# Editing a minibinder against a Naegleria flavodoxin-like protein

The target is a flavodoxin-like domain-containing protein from Naegleria, possibly just one domain of it: MSNTTKTILILYASQSGTSEYLSSQLYENLKLKLSDIVHNIQCDSIENFEQYFFNPLQQPTLYLFVISTSMEGSPPSSMSDFSDYISTQKAMTVFSNPNFEYSIFGNGNSNYEETYQQASRQFKEVLISKFNRNPLIECREGDQSEGNAESEFEEWESSIIHYFKRDD

The starting design is a 78-residue minibinder: MRDLSGYSPEQQEVLRLLEAGHDPADVLRAKARGYGLSDEEVEAHVAHLERFPHHSNPDVVLLAVAFARRYARERAAQ

Predicted complex (target, then binder):
Amino acid sequence: MSNTTKTILILYASQSGTSEYLSSQLYENLKLKLSDIVHNIQCDSIENFEQYFFNPLQQPTLYLFVISTSMEGSPPSSMSDFSDYISTQKAMTVFSNPNFEYSIFGNGNSNYEETYQQASRQFKEVLISKFNRNPLIECREGDQSEGNAESEFEEWESSIIHYFKRDD
Amino acid sequence: MRDLSGYSPEQQEVLRLLEAGHDPADVLRAKARGYGLSDEEVEAHVAHLERFPHHSNPDVVLLAVAFARRYARERAAQ
């Protein structure tokens, strides 16, 4: 009983469907491989974030964000309310809570130039710089135009699974 | 039209088939069968893909093919 995480929450911000598709696969694989270790595993769109960020965060929870960047570096529209939430006092109490843990997968398309990971990188920067929270598991990024999104996602998922199974 | 230089030969084949107008589900079936999945496993992967409104997006199809390949690889590694 060495790992303390009680809940895994997969929250995706998808514009063209790729982050939603990745998240659906992540959900199924984590349920298959980790359900005997982490009893509560859920997956939802980030547009529904409010039901997952109620205060106080009473149990150790790992938030796995799967975030696309739209054209010109904007986050998907489904993330707009969450983006407003990040700067609120309520968000500060959640992100500062020791029960809050996270990792981020950024899914981009470098045909959008230098800003193809802007949504995920900006969110990560807020968590690190403003809230002094490093990710529990190293964040990764995939690039649809380079054909590496699936392999980078697999490595990220494998890192999550190994984190929970390394306690022997 | 899409620059294919970053893609593996297998990914390039998928993208060319989709550009030629092949049904995304049929492309996934062919690839999954080639990885050795049973008919039941193949149709499960196709059904999962078809649940998504964006299932004709080539980027989503590439992900679906990759997940079928991974499924077969992980089974063989057991």

The target site includes a loop at S16 and G17, a helical face around Y21, and an acidic stretch from Q144 to E157. Nothing here is measured: both structures and outcomes are computer predictions. Each round edits the best design so far, called the current lead.

## Round 1: Y7N and D59Q

Q: Binder loop residue Y7 hydrogen-bonds to the target's Q144 backbone and touches S145 and G147, while binder D59 rests against Q144. What do Y7N and D59Q do?

A: Predicted affinity is about the same, and the starting design stays. N7 only grazes the target and Q59 keeps its contact, suggesting that the tyrosine is dispensable.

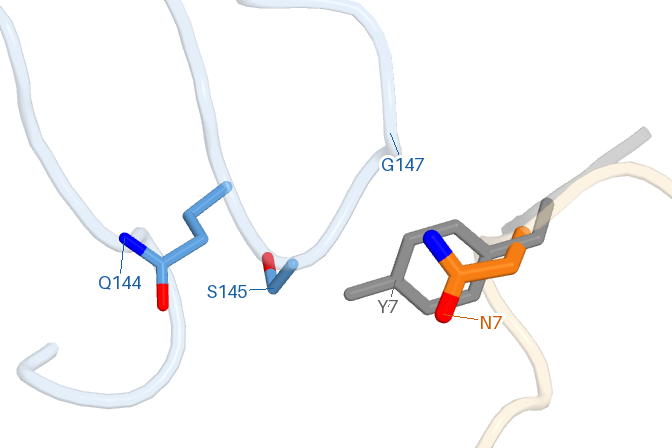
Y7N beside target Q144, S145 and G147, with the old side chain gray, the new one orange and target residues blue. Dashes in these pictures mark polar contacts in a single prediction; the discussion ignores those that don't recur across predictions.

## Round 2: Q11E, F52A and A66R

Q: Binder Q11 hydrogen-bonds to the target's G147 backbone, F52 covers target E20, Y21 and S24, and A66 meets target E150. How do Q11E, F52A and A66R fare?

A: Computed binding goes down sharply. No reliable arrangement of the complex emerges, so contacts cannot explain the loss.

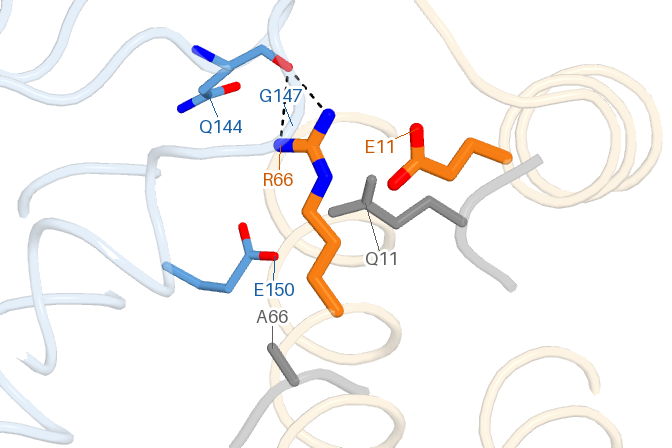
A66R and Q11E with target Q144, G147 and E150.

## Round 3: L63F

Q: L63, in the binder's fourth helix, nestles among target T18, Y21, L22 and E150. What comes of L63F?

A: Predicted affinity is lower. Phenylalanine keeps those neighbors and adds target A149, but its rigid ring may fit the space less comfortably.

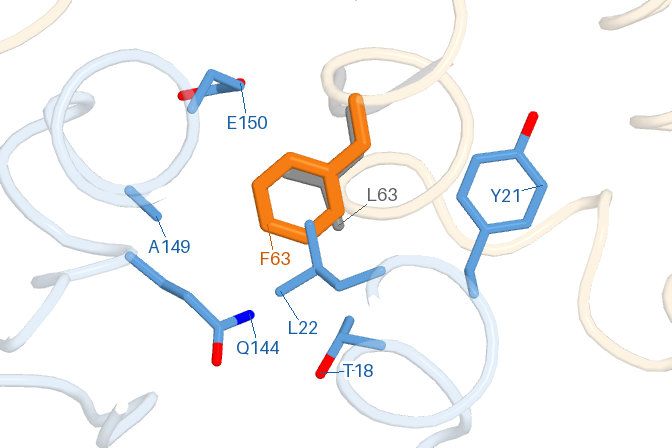
L63F among target T18, Y21, L22, A149 and E150.

## Round 4: H48N and R73Y

Q: H48, in the binder's third helix, touches target Y21 and hydrogen-bonds to S24. Binder R73 forms a salt bridge with target E154. What about H48N with R73Y?

A: The pair brings computed binding down. N48 trades the histidine's contacts for a hydrogen bond to target Q25, and Y73 finds no lasting partner. Either loss could matter.

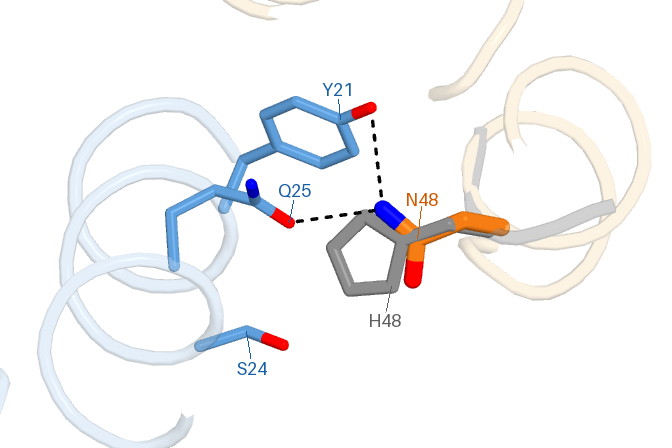
H48N near target Y21, S24 and Q25.

## Round 5: V60L and A66R

Q: On the binder's fourth helix, V60 lies against target T18 and Y21, and A66 against target E150. What follows from V60L and A66R?

A: Predicted affinity is much lower. L60 adds target G17 and R66 bridges to target E154, but binder F52 and H54 lose contact with S24 and G17, respectively. The extra bulk may displace their loop.

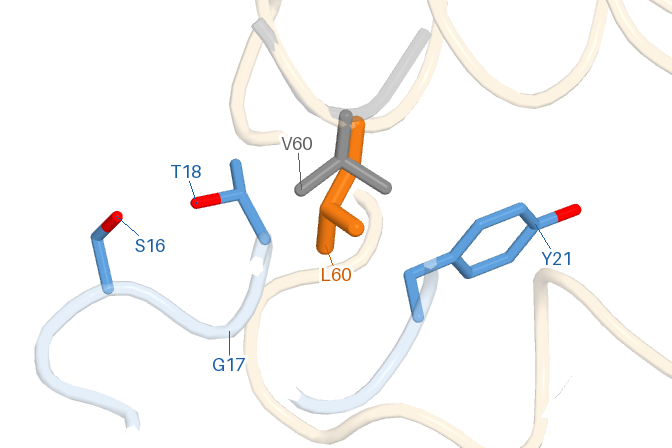
V60L beside target S16, G17, T18 and Y21.

## Round 6: N57S

Q: Binder loop residue N57 hydrogen-bonds to the backbone of target S16. What does N57S change?

A: Computed binding goes down. S57 makes no consistent contact, probably because serine is too short to reach that backbone.

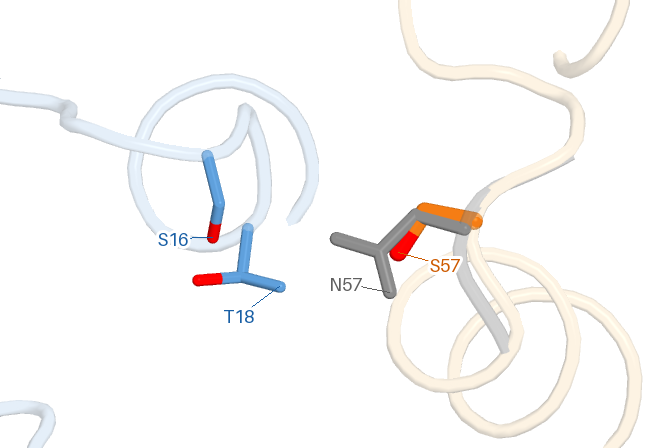
N57S near target S16 and T18.

## Round 7: F52I

Q: Binder loop residue F52 leans on target E20, Y21 and S24. How does F52I do?

A: Predicted affinity is higher, making this the current lead. I52 touches target G17, E20 and Y21. Binder P53 now meets target E20 and H48 settles against S24 and Q25, though binder L49 leaves Y21. The smaller side chain may let its neighbors sit closer.

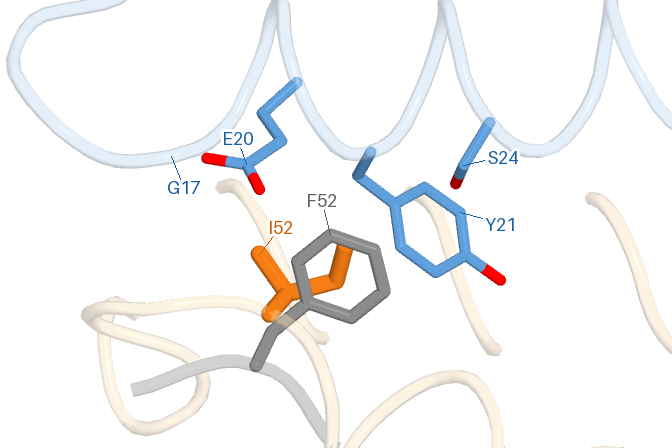
F52I with target G17, E20, Y21 and S24.

## Round 8: G6K and H48F

Q: Binder loop residue G6 skims target S145, E146 and G147. Binder H48 touches target Y21 and hydrogen-bonds to S24 and Q25. What happens with G6K and H48F?

A: Computed binding goes up, and both edits carry forward. K6 forms a salt bridge with target E146, and F48 covers the histidine's patch without hydrogen bonds. Binder R70 loses its bridge to target E154. The new charge pair, the more hydrophobic ring or both could explain the gain.

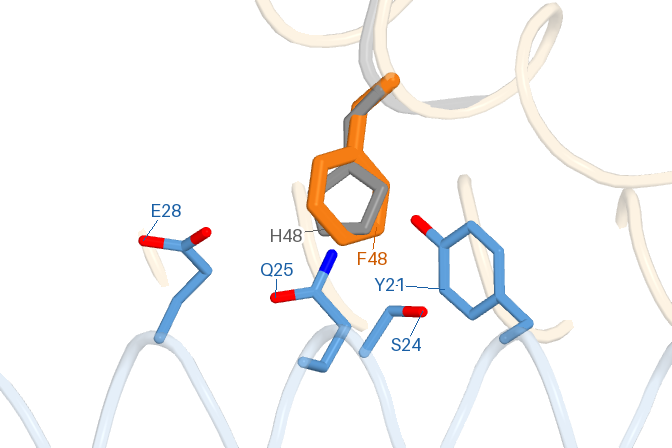
H48F beside target Y21, S24, Q25 and E28.

## Round 9: Q11E and R73M

Q: Q11, in the binder's first helix, hydrogen-bonds to the target's G147 backbone, and R73 pairs with target E154. Where do Q11E and R73M take the design?

A: Predicted affinity is far lower. E11 scarcely reaches G147, M73 has no stable partner, and binder N57 loses its hydrogen bond, although R70 regains E154. Both edits make the binder more negative, which probably suits this acidic region poorly.

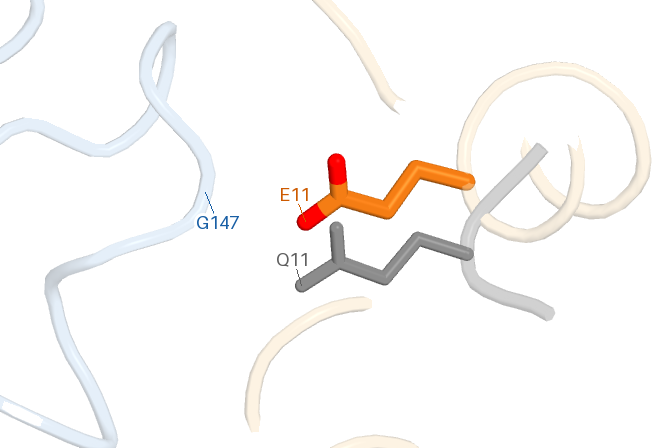
Q11E next to target G147.

## Round 10: L63Y

Q: Binder L63 still sits among target T18, Y21, L22 and E150. What does L63Y do?

A: Computed binding goes down steeply. Y63 adds target Q144 and A149, plus a hydrogen bond to target N107. As with phenylalanine, accommodating a ring may cost more than the added contacts return.

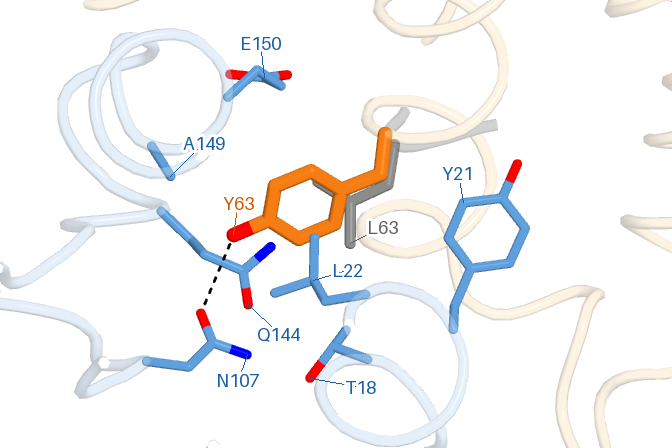
L63Y among target T18, Y21, L22, N107, Q144, A149 and E150.

## Round 11: I52M, H54L and V60W

Q: Binder I52 touches target G17, E20 and Y21, H54 meets target S16, and V60 contacts target G17, T18 and Y21. What about I52M, H54L and V60W?

A: The trio has much lower predicted affinity, and the binder cannot be placed with confidence. Tryptophan may overfill valine's space, but its effect is not isolated.

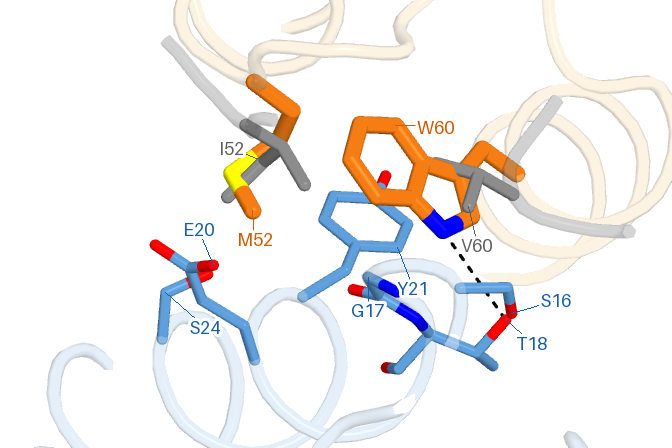
V60W and I52M with target S16, G17, T18, E20, Y21 and S24.

## Round 12: I52N, L63M and F67R

Q: Binder I52, L63 and F67 all touch target Y21, with F67 also reaching target L22, Q25 and E150. How do I52N, L63M and F67R fare?

A: Computed binding goes up, and all three join the current lead. N52 hydrogen-bonds to the target's G17 backbone, flexible M63 keeps leucine's contacts, and R67 lies along Y21 and Q25. Binder F48 gains target E28, and R70 recovers its E154 bridge. The backbone bond and added positive charge may help, but no single edit can take the credit.

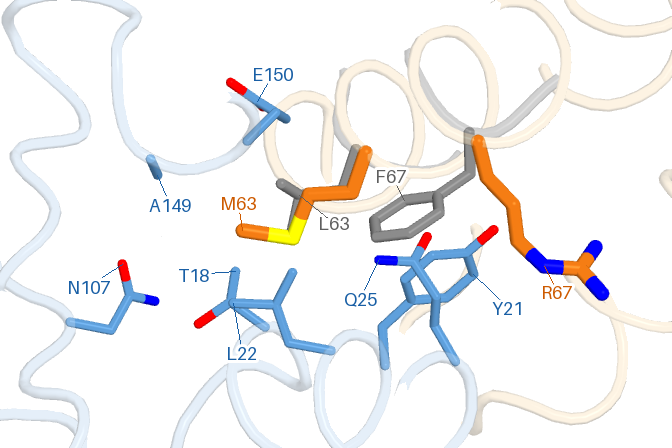
L63M and F67R near target T18, Y21, L22, Q25 and E150.

## Round 13: M63N

Q: Binder M63 occupies the space between target T18, Y21, L22 and E150. What comes of M63N?

A: Predicted affinity is far lower. The binder docks differently, with N63 touching target Q144 and hydrogen-bonding to E150. A short polar side chain apparently cannot replace a hydrophobic anchor here.

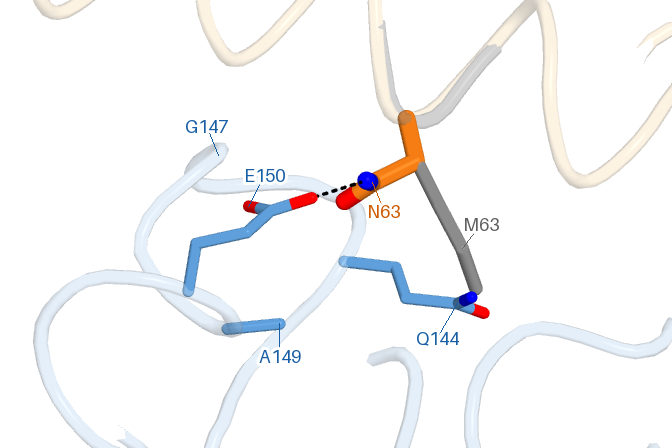
M63N with target Q144, G147, A149 and E150, the old binder overlaid on the new pose.

## Round 14: F48E, L62R and A64S

Q: Binder F48 covers target Y21, S24, Q25 and E28, L62 brushes target E150, and A64 meets Y21. What do F48E, L62R and A64S do?

A: Computed binding goes down a long way. E48 nearly leaves the surface, while R62 bonds with target Q144 and E150, and S64 retains Y21. Swapping a ring for an acid near E28 is a plausible cause, though the other edits may contribute.

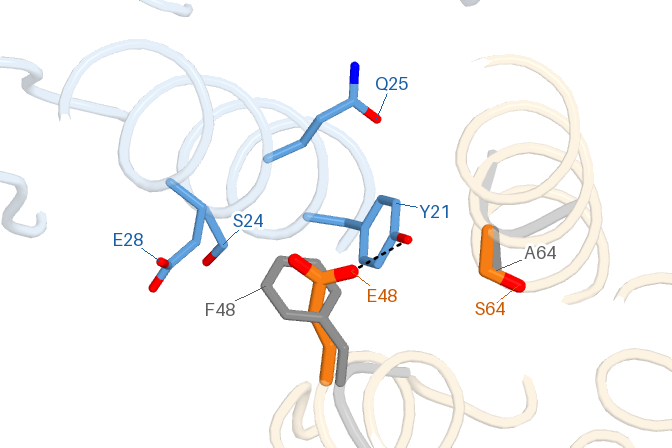
F48E and A64S beside target Y21, S24, Q25 and E28.

## Round 15: L62I and R67E

Q: On the binder's fourth helix, L62 grazes target E150 and R67 lies along target Y21 and Q25. What happens with L62I and R67E?

A: Predicted affinity is lower. I62 settles against E150, but E67 keeps only Q25. Losing Y21 and adding negative charge probably outweigh the new contact.

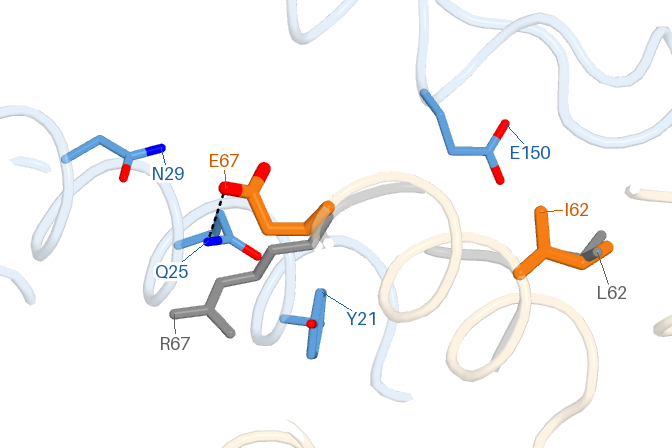
R67E and L62I with target Y21, Q25, N29 and E150.

## What this target wants

The best design comes from round 12 and carries G6K, H48F, F52N, L63M and F67R. Its predicted affinity is far higher than the starting design's.

Its sequence is: MRDLSKYSPEQQEVLRLLEAGHDPADVLRAKARGYGLSDEEVEAHVAFLERNPHHSNPDVVLMAVARARRYARERAAQ

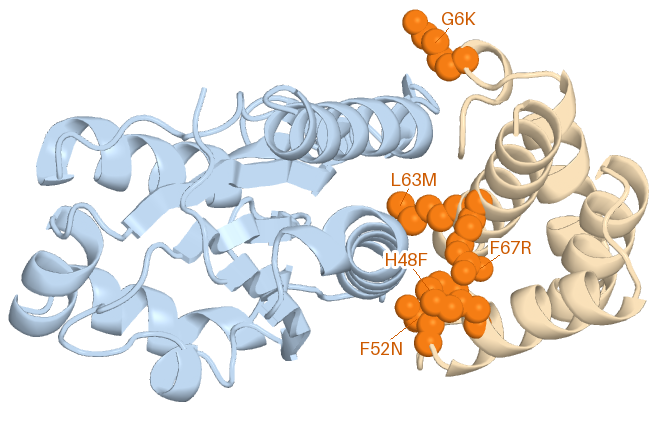
The final complex, with the target pale blue, the binder pale orange and side chains that differ from the start as orange spheres.

The predictions favor a binder that surrounds target Y21 using positions 48, 52, 60, 63, 64 and 67. The clearest preference is at 63, where leucine or methionine works, while aromatic rings and asparagine lower computed binding. Isoleucine beats phenylalanine at 52, and asparagine beats serine at 57.

Combined edits give more tentative support to phenylalanine at 48, backbone-bonding asparagine at 52 and arginine at 67. They also favor keeping binder V60 and A66 small and retaining Q11.

Around this core, the favored design sets binder K6, R70 and R73 against target E146, E154 and E157. Positive charge alone is not enough, since variants with arginine at 62 or 66 fare much worse. The predictions also argue against glutamate at 11, 48 or 67, and against adding bulk just to gain contacts.